# Mutating a minibinder against an Acinetobacter LRAT domain-containing protein

The target was an LRAT domain-containing protein from Acinetobacter, possibly a single domain of it.

Target sequence: MVDGFINSTIKDLVKPKVGSIVHCGLLMNQIEHSGIYIGHNKIVHLDGSGRIEIVSPKKFLDRLDGMNLATNIYVSCRNGKAVASKAAAERAKLKIGKIVNYSVYSNNCHMFVSGCLTGHFENKDNFFSSLEETVEKEIDMNEWRVWDLF

Starting binder sequence: SLSADEDEFIEDIARAAFNSAKENGEDIPDFLGDGVTDYTDDTFRAFLARLAAQLEADADADDDDDD

Computed backbone of the complex, before any changes:
Amino acid sequence: MVDGFINSTIKDLVKPKVGSIVHCGLLMNQIEHSGIYIGHNKIVHLDGSGRIEIVSPKKFLDRLDGMNLATNIYVSCRNGKAVASKAAAERAKLKIGKIVNYSVYSNNCHMFVSGCLTGHFENKDNFFSSLEETVEKEIDMNEWRVWDLF
Amino acid sequence: SLSADEDEFIEDIARAAFNSAKENGEDIPDFLGDGVTDYTDDTFRAFLARLAAQLEADADADDDDDD
Repeated sequence: MVDGFINSTIKDLVKPKVGSIVHCGLLMNQIEHSGIYIGHNKIVHLDGSGRIEIVSPKKFLDRLDGMNLATNIYVSCRNGKAVASKAAAERAKLKIGKIVNYSVYSNNCHMFVSGCLTGHFENKDNFFSSLEETVEKEIDMNEWRVWDLF
Repeated sequence: SLSADEDEFIEDIARAAFNSAKENGEDIPDFLGDGVTDYTDDTFRAFLARLAAQLEADADADDDDDD
């Protein structure tokens, strides 16, 4: 019987790789916001304004004009190590600066991330749970871990 | 303000986004501002300057609590 649960959420921090998928919680984790790490401490995401932006991790967390209570960014991982898609990072970079019609149902942050992963920007991954399945399939993710920002 | 390594990183990203818009016949990325209609070295430099300025404003907002 293996009992190597040396858990310790703080000791399981990771650093993302270029193309890792990241997310943070909104409204006490009732809603998630997602993006793609592109290196140099920058994330690309589709903001609720409809703008595809590069932001720092602090700005990524600063949803709802500072009303977001989330303090952690989670990174796509497999067995304690960050996993990533370089293709997703490249697709994300090509979209920077575009403005799209943001729609919770048909064109939101998760669908942008799924499009970067798969090349199919007209997808149905509008809920975080659907995006999670795509991430698991595309980059063999099996867990999320907190980003070691320090 | 951005370091020299970050400047090169941001320029590479700006070039990729600019060239993608050019190849796809898309509008030049929005934060280049009004009136940008051609894909030239001058319009690229304008796009890059706006991107860099936006990222510096992002960094300043992150640090403004101590001043």

All structures and effects on binding described here came from computer predictions, and none was measured.

## F to H at position 9, L to W at position 51, D to L at position 62

The first candidate combined these mutations and gave a predicted loss against the starting design, which served as the initial baseline. Position 9 lay in the binder's first helix, and positions 51 and 62 in its second. Neither design could be placed reliably on the target, so there were no trustworthy contacts to explain the result. The mutations were dropped.

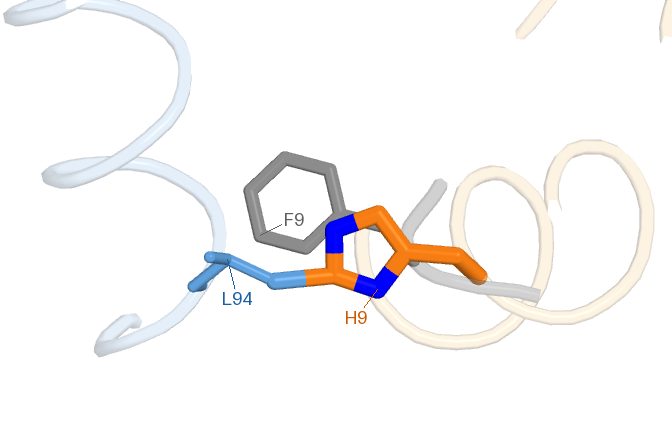
F to H at binder position 9 near target L94, with the old binder overlaid on the new pose (old side chain gray, new one orange, target residues blue). The close-ups each come from a single predicted structure, whose polar contacts are dashed; the text goes by what most predictions agree on, which may be fewer bonds.

## D to H at position 58

Changing D to H at position 58, in the second helix, produced a predicted loss. A small acidic side chain gave way to a larger, mostly neutral ring. The binding arrangement remained uncertain, leaving no structural explanation, and D58 stayed.

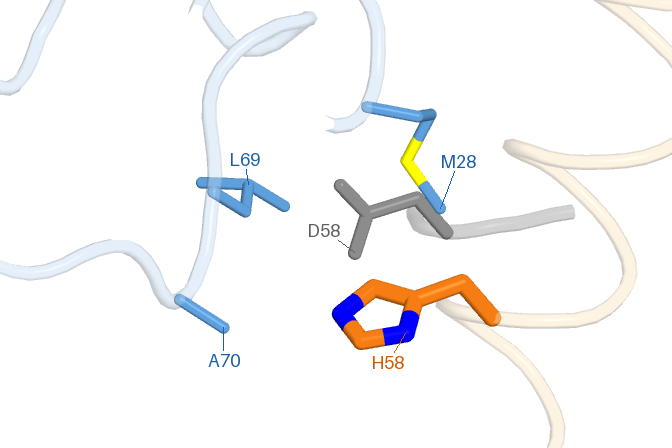
D to H at binder position 58 with target M28, L69 and A70, the old binder overlaid on the new pose.

## D to A at position 58

D to A at the same position also came out as a predicted loss. Again the complex was too uncertain to interpret. Since a larger and a smaller replacement both fared worse, the acidic group may have mattered more than size. The starting design remained the baseline.

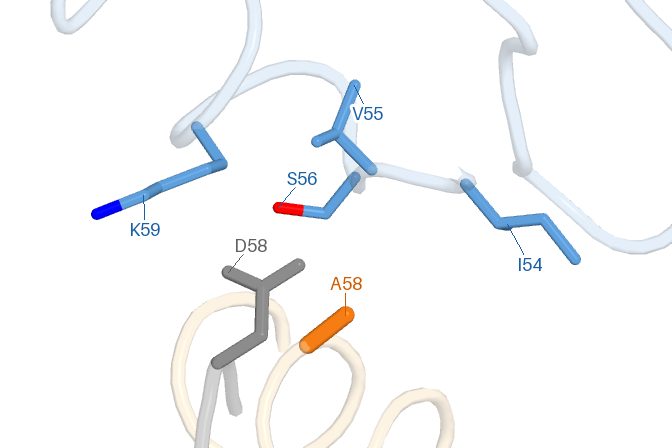
D to A at binder position 58 with target I54, V55, S56 and K59.

## F to V at position 47

A predicted loss followed the change from F to V at position 47, in the second helix. Valine is smaller than phenylalanine and generally less comfortable in a helix, so the binder's own fold might have suffered. With no dependable placement on the target, that was only a guess. F47 was retained.

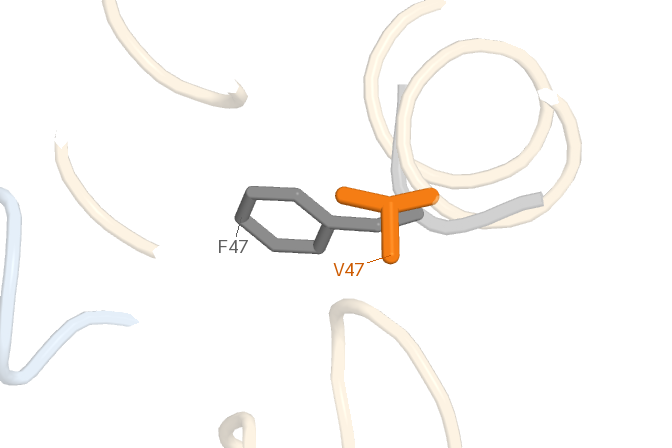
F to V at binder position 47, with the old binder overlaid on the new pose and no target residue close enough to draw.

## D to M at position 30

Replacing D with M at position 30, in the loop between the binder's helices, brought a predicted gain. The binder now had a credible position on the target. M30 rested against target G97, and their backbones formed a hydrogen bond.

Glycine has no side chain, so a neighbor can come right up to its backbone. A flexible, nonpolar methionine plausibly suited that close approach better than aspartate, whose charge is costly to remove from water. The hydrogen bond did not use the methionine side chain, which may instead have helped seat the loop. This candidate became the baseline.

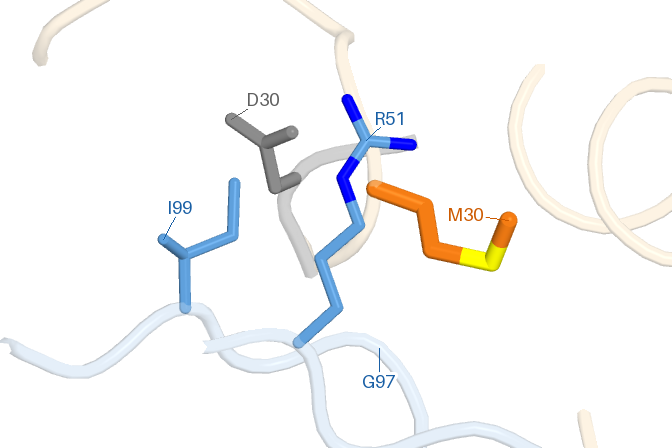
D to M at binder position 30 with target R51, G97 and I99.

## L to V at position 55

L to V at position 55, in the second helix, yielded a predicted gain. Binder L55 had leaned against target K42 and I54, whereas the shorter V55 only grazed K42. Elsewhere, binder D62 acquired a hydrogen bond to target S56.

Less contact at the mutated position thus accompanied a better design. One possible reading was that the smaller side chain let the helix settle where D62 could reach S56. V55 was carried forward.

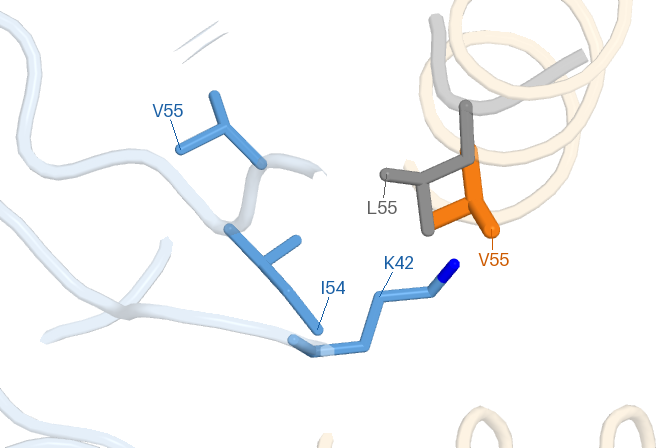
L to V at binder position 55 with target K42, I54 and V55.

## D to S at position 58

Changing D to S at position 58 caused a large predicted loss. In the baseline, binder D58 had hydrogen-bonded to both the backbone and side chain of target S56, while lying against S56 and K59. Serine kept only the contact with K59. The hydrogen bonds from binder D62 to target S56 and from the backbone of binder A61 to target K58 also vanished, as did M30's contact with target I99. Binder V55 picked up target I54.

Aspartate offers a pair of accepting oxygens and a negative charge, a good match for a serine beside lysines. The shorter, neutral serine probably could not anchor the helix that way. That reading also fitted the earlier histidine and alanine results. D58 was kept.

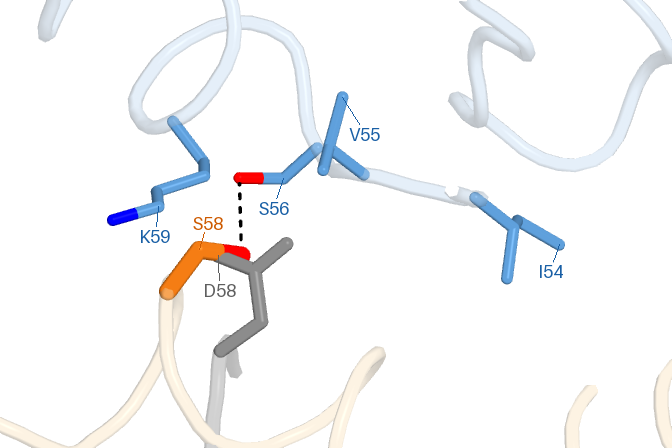
D to S at binder position 58 with target I54, V55, S56 and K59.

## A to L at position 16, D to K at position 34, A to D at position 57

Together, these mutations delivered a predicted gain. In the first helix, A16 had only brushed target L94, while L16 reached target K93, whose long hydrocarbon stem can support a nonpolar neighbor. Loop position 34 had no lasting contact with the target as either residue.

In the second helix, A57 had been uninvolved, but D57 hydrogen-bonded to target S56 and lay against K58. Binder D58 lost its S56 contacts, so the neighboring aspartate seemed to take over that role. Binder F9 and I10 also gained contact with target K42, and binder A17 with target I96. No single mutation could be credited, and all three entered the baseline.

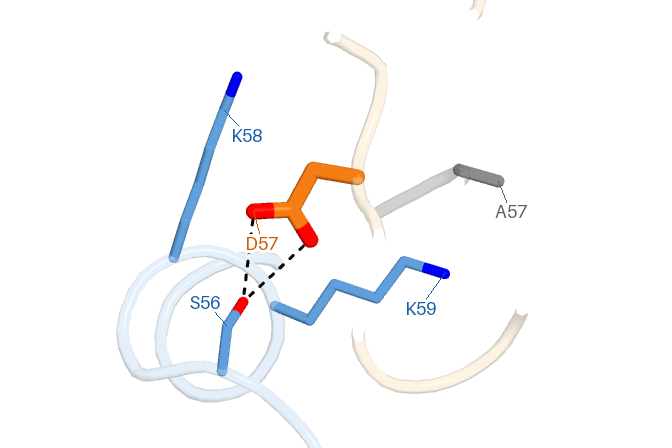
A to D at binder position 57 with target S56, K58 and K59, the old binder overlaid on the new pose.

## E to D at position 6, F to M at position 9, N to E at position 24

This set of first-helix mutations led to a large predicted loss. Binder E6 had formed a salt bridge with target K42, but the shorter D6 merely skimmed H40. F9 had covered target I38, G39, H40 and K42, of which M9 retained only H40. Position 24 lost its faint contact with target K98.

Binder I10 and A17 lost their contacts too, and S20 lost a hydrogen bond to the backbone of target L94. New contacts from M30 to target G97 and from D58 to target V55 did not compensate. Giving up the broad aromatic ring was a plausible cause, although it could not be separated from the other changes. The baseline stood.

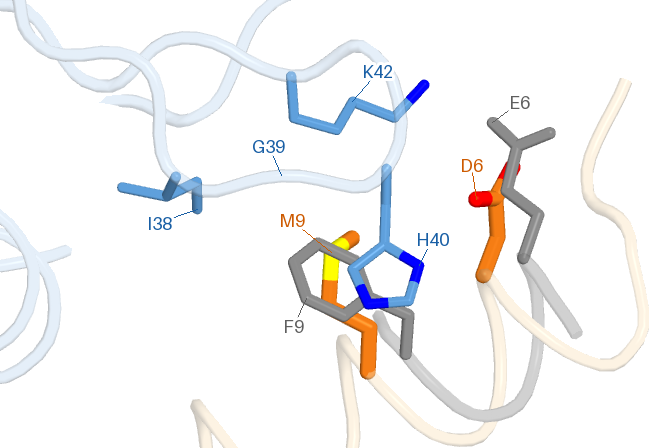
F to M at binder position 9 and E to D at position 6 with target I38, G39, H40 and K42.

## I to L at position 28, A to R at position 52

Pairing these mutations resulted in a predicted gain. In the binder's loop, I28 had made no persistent target contact, whereas L28 settled against target G97. Position 52, in the second helix, stayed out of the interface before and after.

The binder also shifted. Its I13 met target I54, P29 met target I99, and M30 met target R51, while I10 and A17 lost their contacts and S20 lost its hydrogen bond to target L94. Leucine branches farther from the backbone than isoleucine, which may have let the loop fit more closely, though an indirect effect of R52 was also possible. Both mutations were adopted.

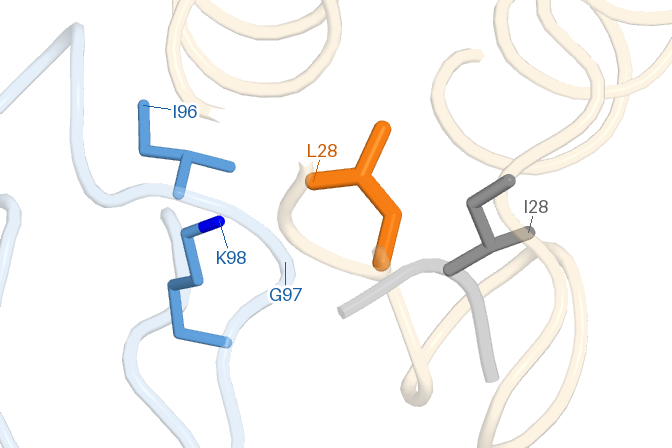
I to L at binder position 28 with target I96, G97 and K98, the old binder overlaid on the new pose.

## L to Y at position 28, F to A at position 31

The outcome of these loop mutations was a large predicted loss. Binder L28 and F31 had both pressed against target G97. Y28 no longer engaged the target consistently, and A31 only lightly met G97 and K98. Between them, M30 lost its contacts with target R51 and G97, including the backbone hydrogen bond.

Binder I13 and A17 gained contact with target I96, but that did not offset the damage. The loop appeared to work as a unit, with L28 and F31 supporting M30. Either mutation could have disturbed it, and neither was kept.

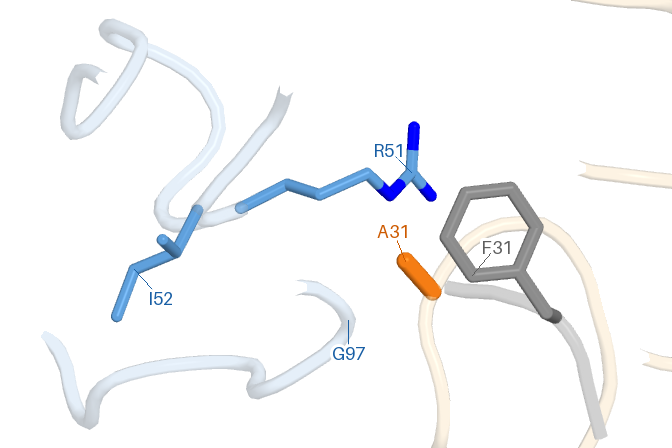
F to A at binder position 31 with target R51, I52 and G97, the old binder overlaid on the new pose.

## E to D at position 26

Shortening E to D at loop position 26 gave a predicted loss. Both residues lay against target K98 and formed a salt bridge with it. The differences appeared farther along the loop, where L28 left target G97, P29 moved from target I99 to G97, and M30 left target R51.

The shorter aspartate may have pulled the loop out of place to maintain its charge pairing. Preserving a salt bridge was evidently not enough, and E26 remained.

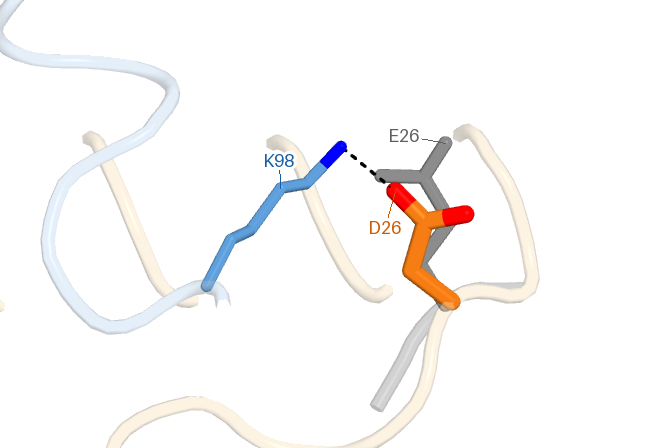
E to D at binder position 26 with target K98.

## A to L at position 21

A large predicted loss came from changing A to L at position 21, in the first helix. Either side chain made only glancing contact with target K98. However, binder L16 lost target K93, L28 lost target G97, and P29 lost target I99.

The added bulk bought no new contact and may have crowded the region where the helix led into the loop. The baseline kept its alanine.

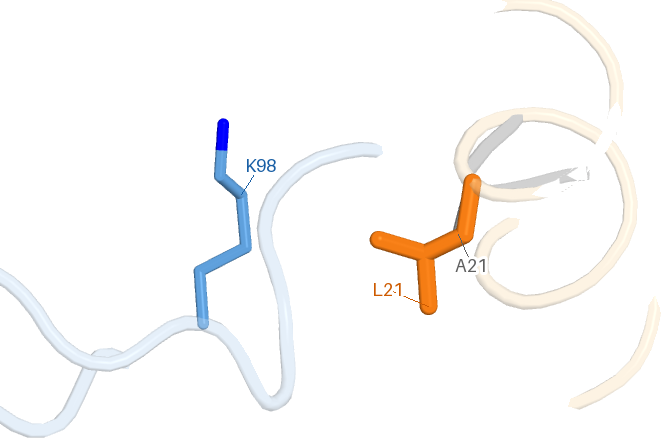
A to L at binder position 21 with target K98.

## E to D at position 6, L to G at position 16, L to N at position 51

Combining these mutations produced a large predicted loss, even though some local contacts improved. Binder E6 had been only marginally in touch with target H40 and K42, while D6 hydrogen-bonded to H40 and formed a salt bridge with K42. N51 sat against target I54, where L51 had just grazed I54 and I96. G16, however, gave up leucine's contact with target K93 and only brushed L94.

The binder moved, bringing I10 onto target K42 and I54 and F47 onto target I96. It lost the contacts of I13 with target I54 and S20 with target L94, along with Q54's hydrogen bond to the target I54 backbone. Glycine tends to destabilize helices, and asparagine replaced a nonpolar side chain, so either might have contributed. The candidate was discarded.

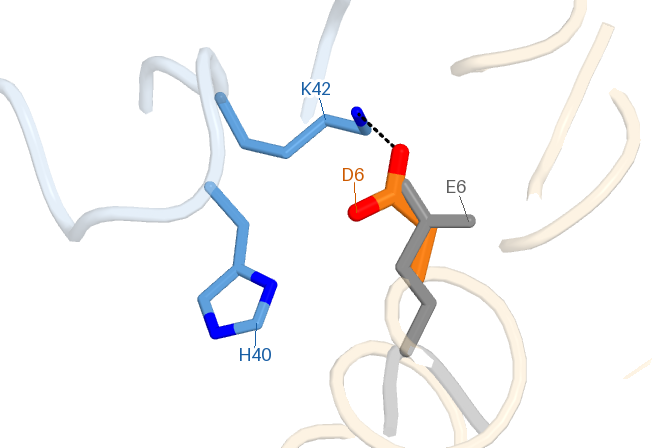
E to D at binder position 6 with target H40 and K42.

## A to E at position 61

A to E at position 61, in the second helix, left predicted binding essentially unchanged. A61 had lightly touched target K58, and E61 hydrogen-bonded to it through the binder's backbone. No salt bridge appeared, suggesting that the new charge went largely unused. The baseline was not replaced.

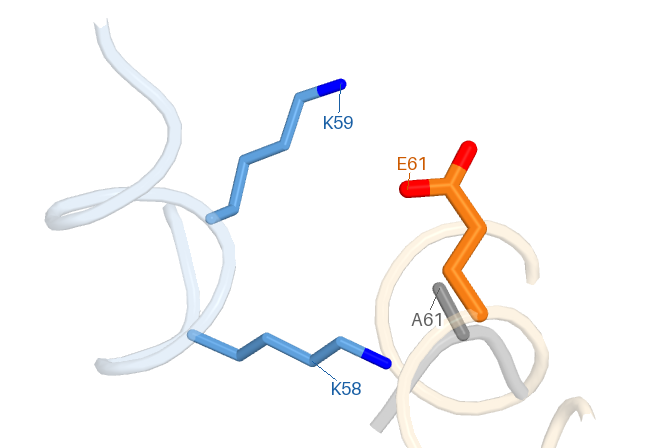
A to E at binder position 61 with target K58 and K59.

## D to Y at position 27

Swapping D for Y at loop position 27 ended in a predicted loss. The backbone of binder D27 had hydrogen-bonded to target K98, while Y27 made only fleeting contact with it. Aspartate may have favored the loop shape needed for that bond, and its charge suited a nearby lysine. D27 was retained.

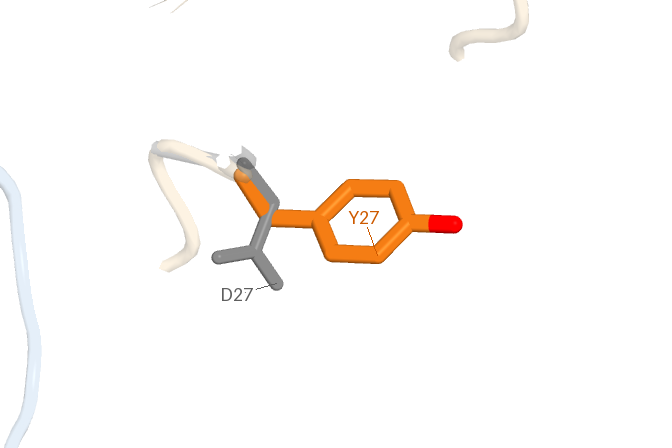
D to Y at binder position 27, with no target residue close enough to draw.

## E to D at position 6, F to K at position 9, P to Q at position 29

With these mutations came a large predicted loss, and the binder could no longer be positioned with any confidence. In the baseline, E6 had skimmed target H40 and K42, F9 had covered target I38, G39 and H40, and P29 had rested on target K98 and I99.

Lysine at position 9 would put a positive charge near target K42, while glutamine at position 29 would remove proline's restraint on the loop. Both were plausible liabilities, but their effects could not be separated from each other or from D6. None was carried forward.

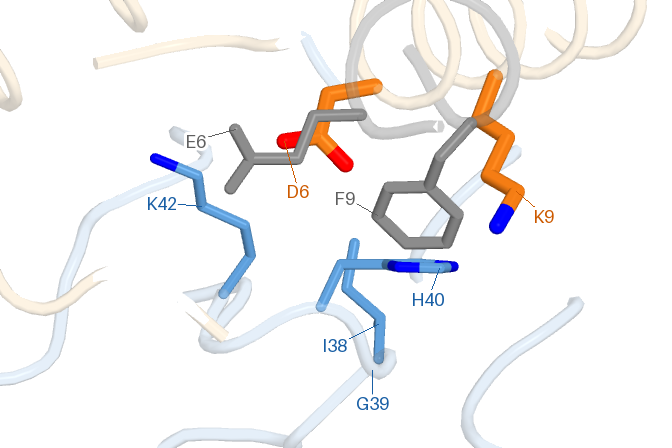
F to K at binder position 9 and E to D at position 6 with target I38, G39, H40 and K42.

## The overall best design

The best design was the baseline established by I to L at position 28 and A to R at position 52. It also carried L16, M30, K34, V55 and D57 from earlier candidates. It showed a large predicted gain over the start and had a confidently modelled interface.

Final binder sequence: SLSADEDEFIEDIARLAFNSAKENGEDLPMFLGKGVTDYTDDTFRAFLARLRAQVEDDADADDDDDD

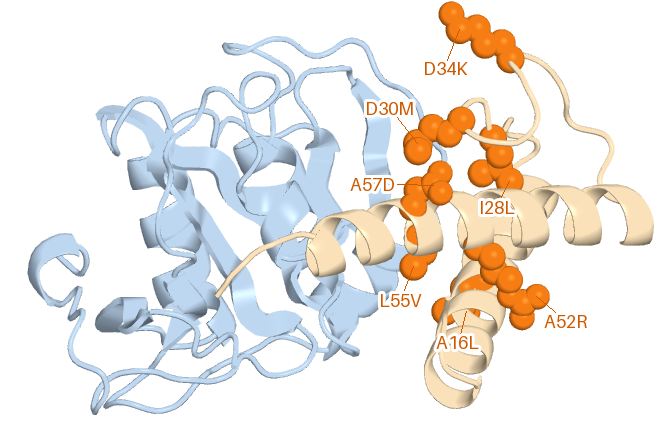
The final complex, with the target in pale blue, the binder in pale orange and the side chains that differ from the start as orange spheres.

## What the predictions favored for this target

The predictions favored a closely fitted binder loop around target G97, K98 and I99. Nonpolar L28, P29, M30 and F31 supplied the surface, with M30 also reaching target R51 and E53 and making a backbone hydrogen bond with G97. E26 formed a salt bridge with K98, and D27 bonded to it through the backbone. The best single-mutation support was for methionine at 30, glutamate at 26 and aspartate at 27.

Along the first helix, the favored design placed aromatic F9 over target I38, G39 and H40, nonpolar I13 against I54 and K93, L16 against K93, and small S20 against L94. Evidence for F9 and L16 came only from combined mutations.

The second helix favored polar and acidic groups. Binder Q54 hydrogen-bonded to the backbone of target I54. In the final model, D58 and D62 both hydrogen-bonded to target S56, beside K59 and K58 respectively. Valine was preferred to leucine at binder position 55.

The changes to avoid, according to these predictions, were removing the acid at 58, adding bulk at 21, shortening 26, putting tyrosine at 27 and disturbing the loop's nonpolar cluster. Candidates that replaced F9 or carried D6 always fared worse, though always alongside other mutations. A new local contact was a poor guide when the rest of the interface loosened.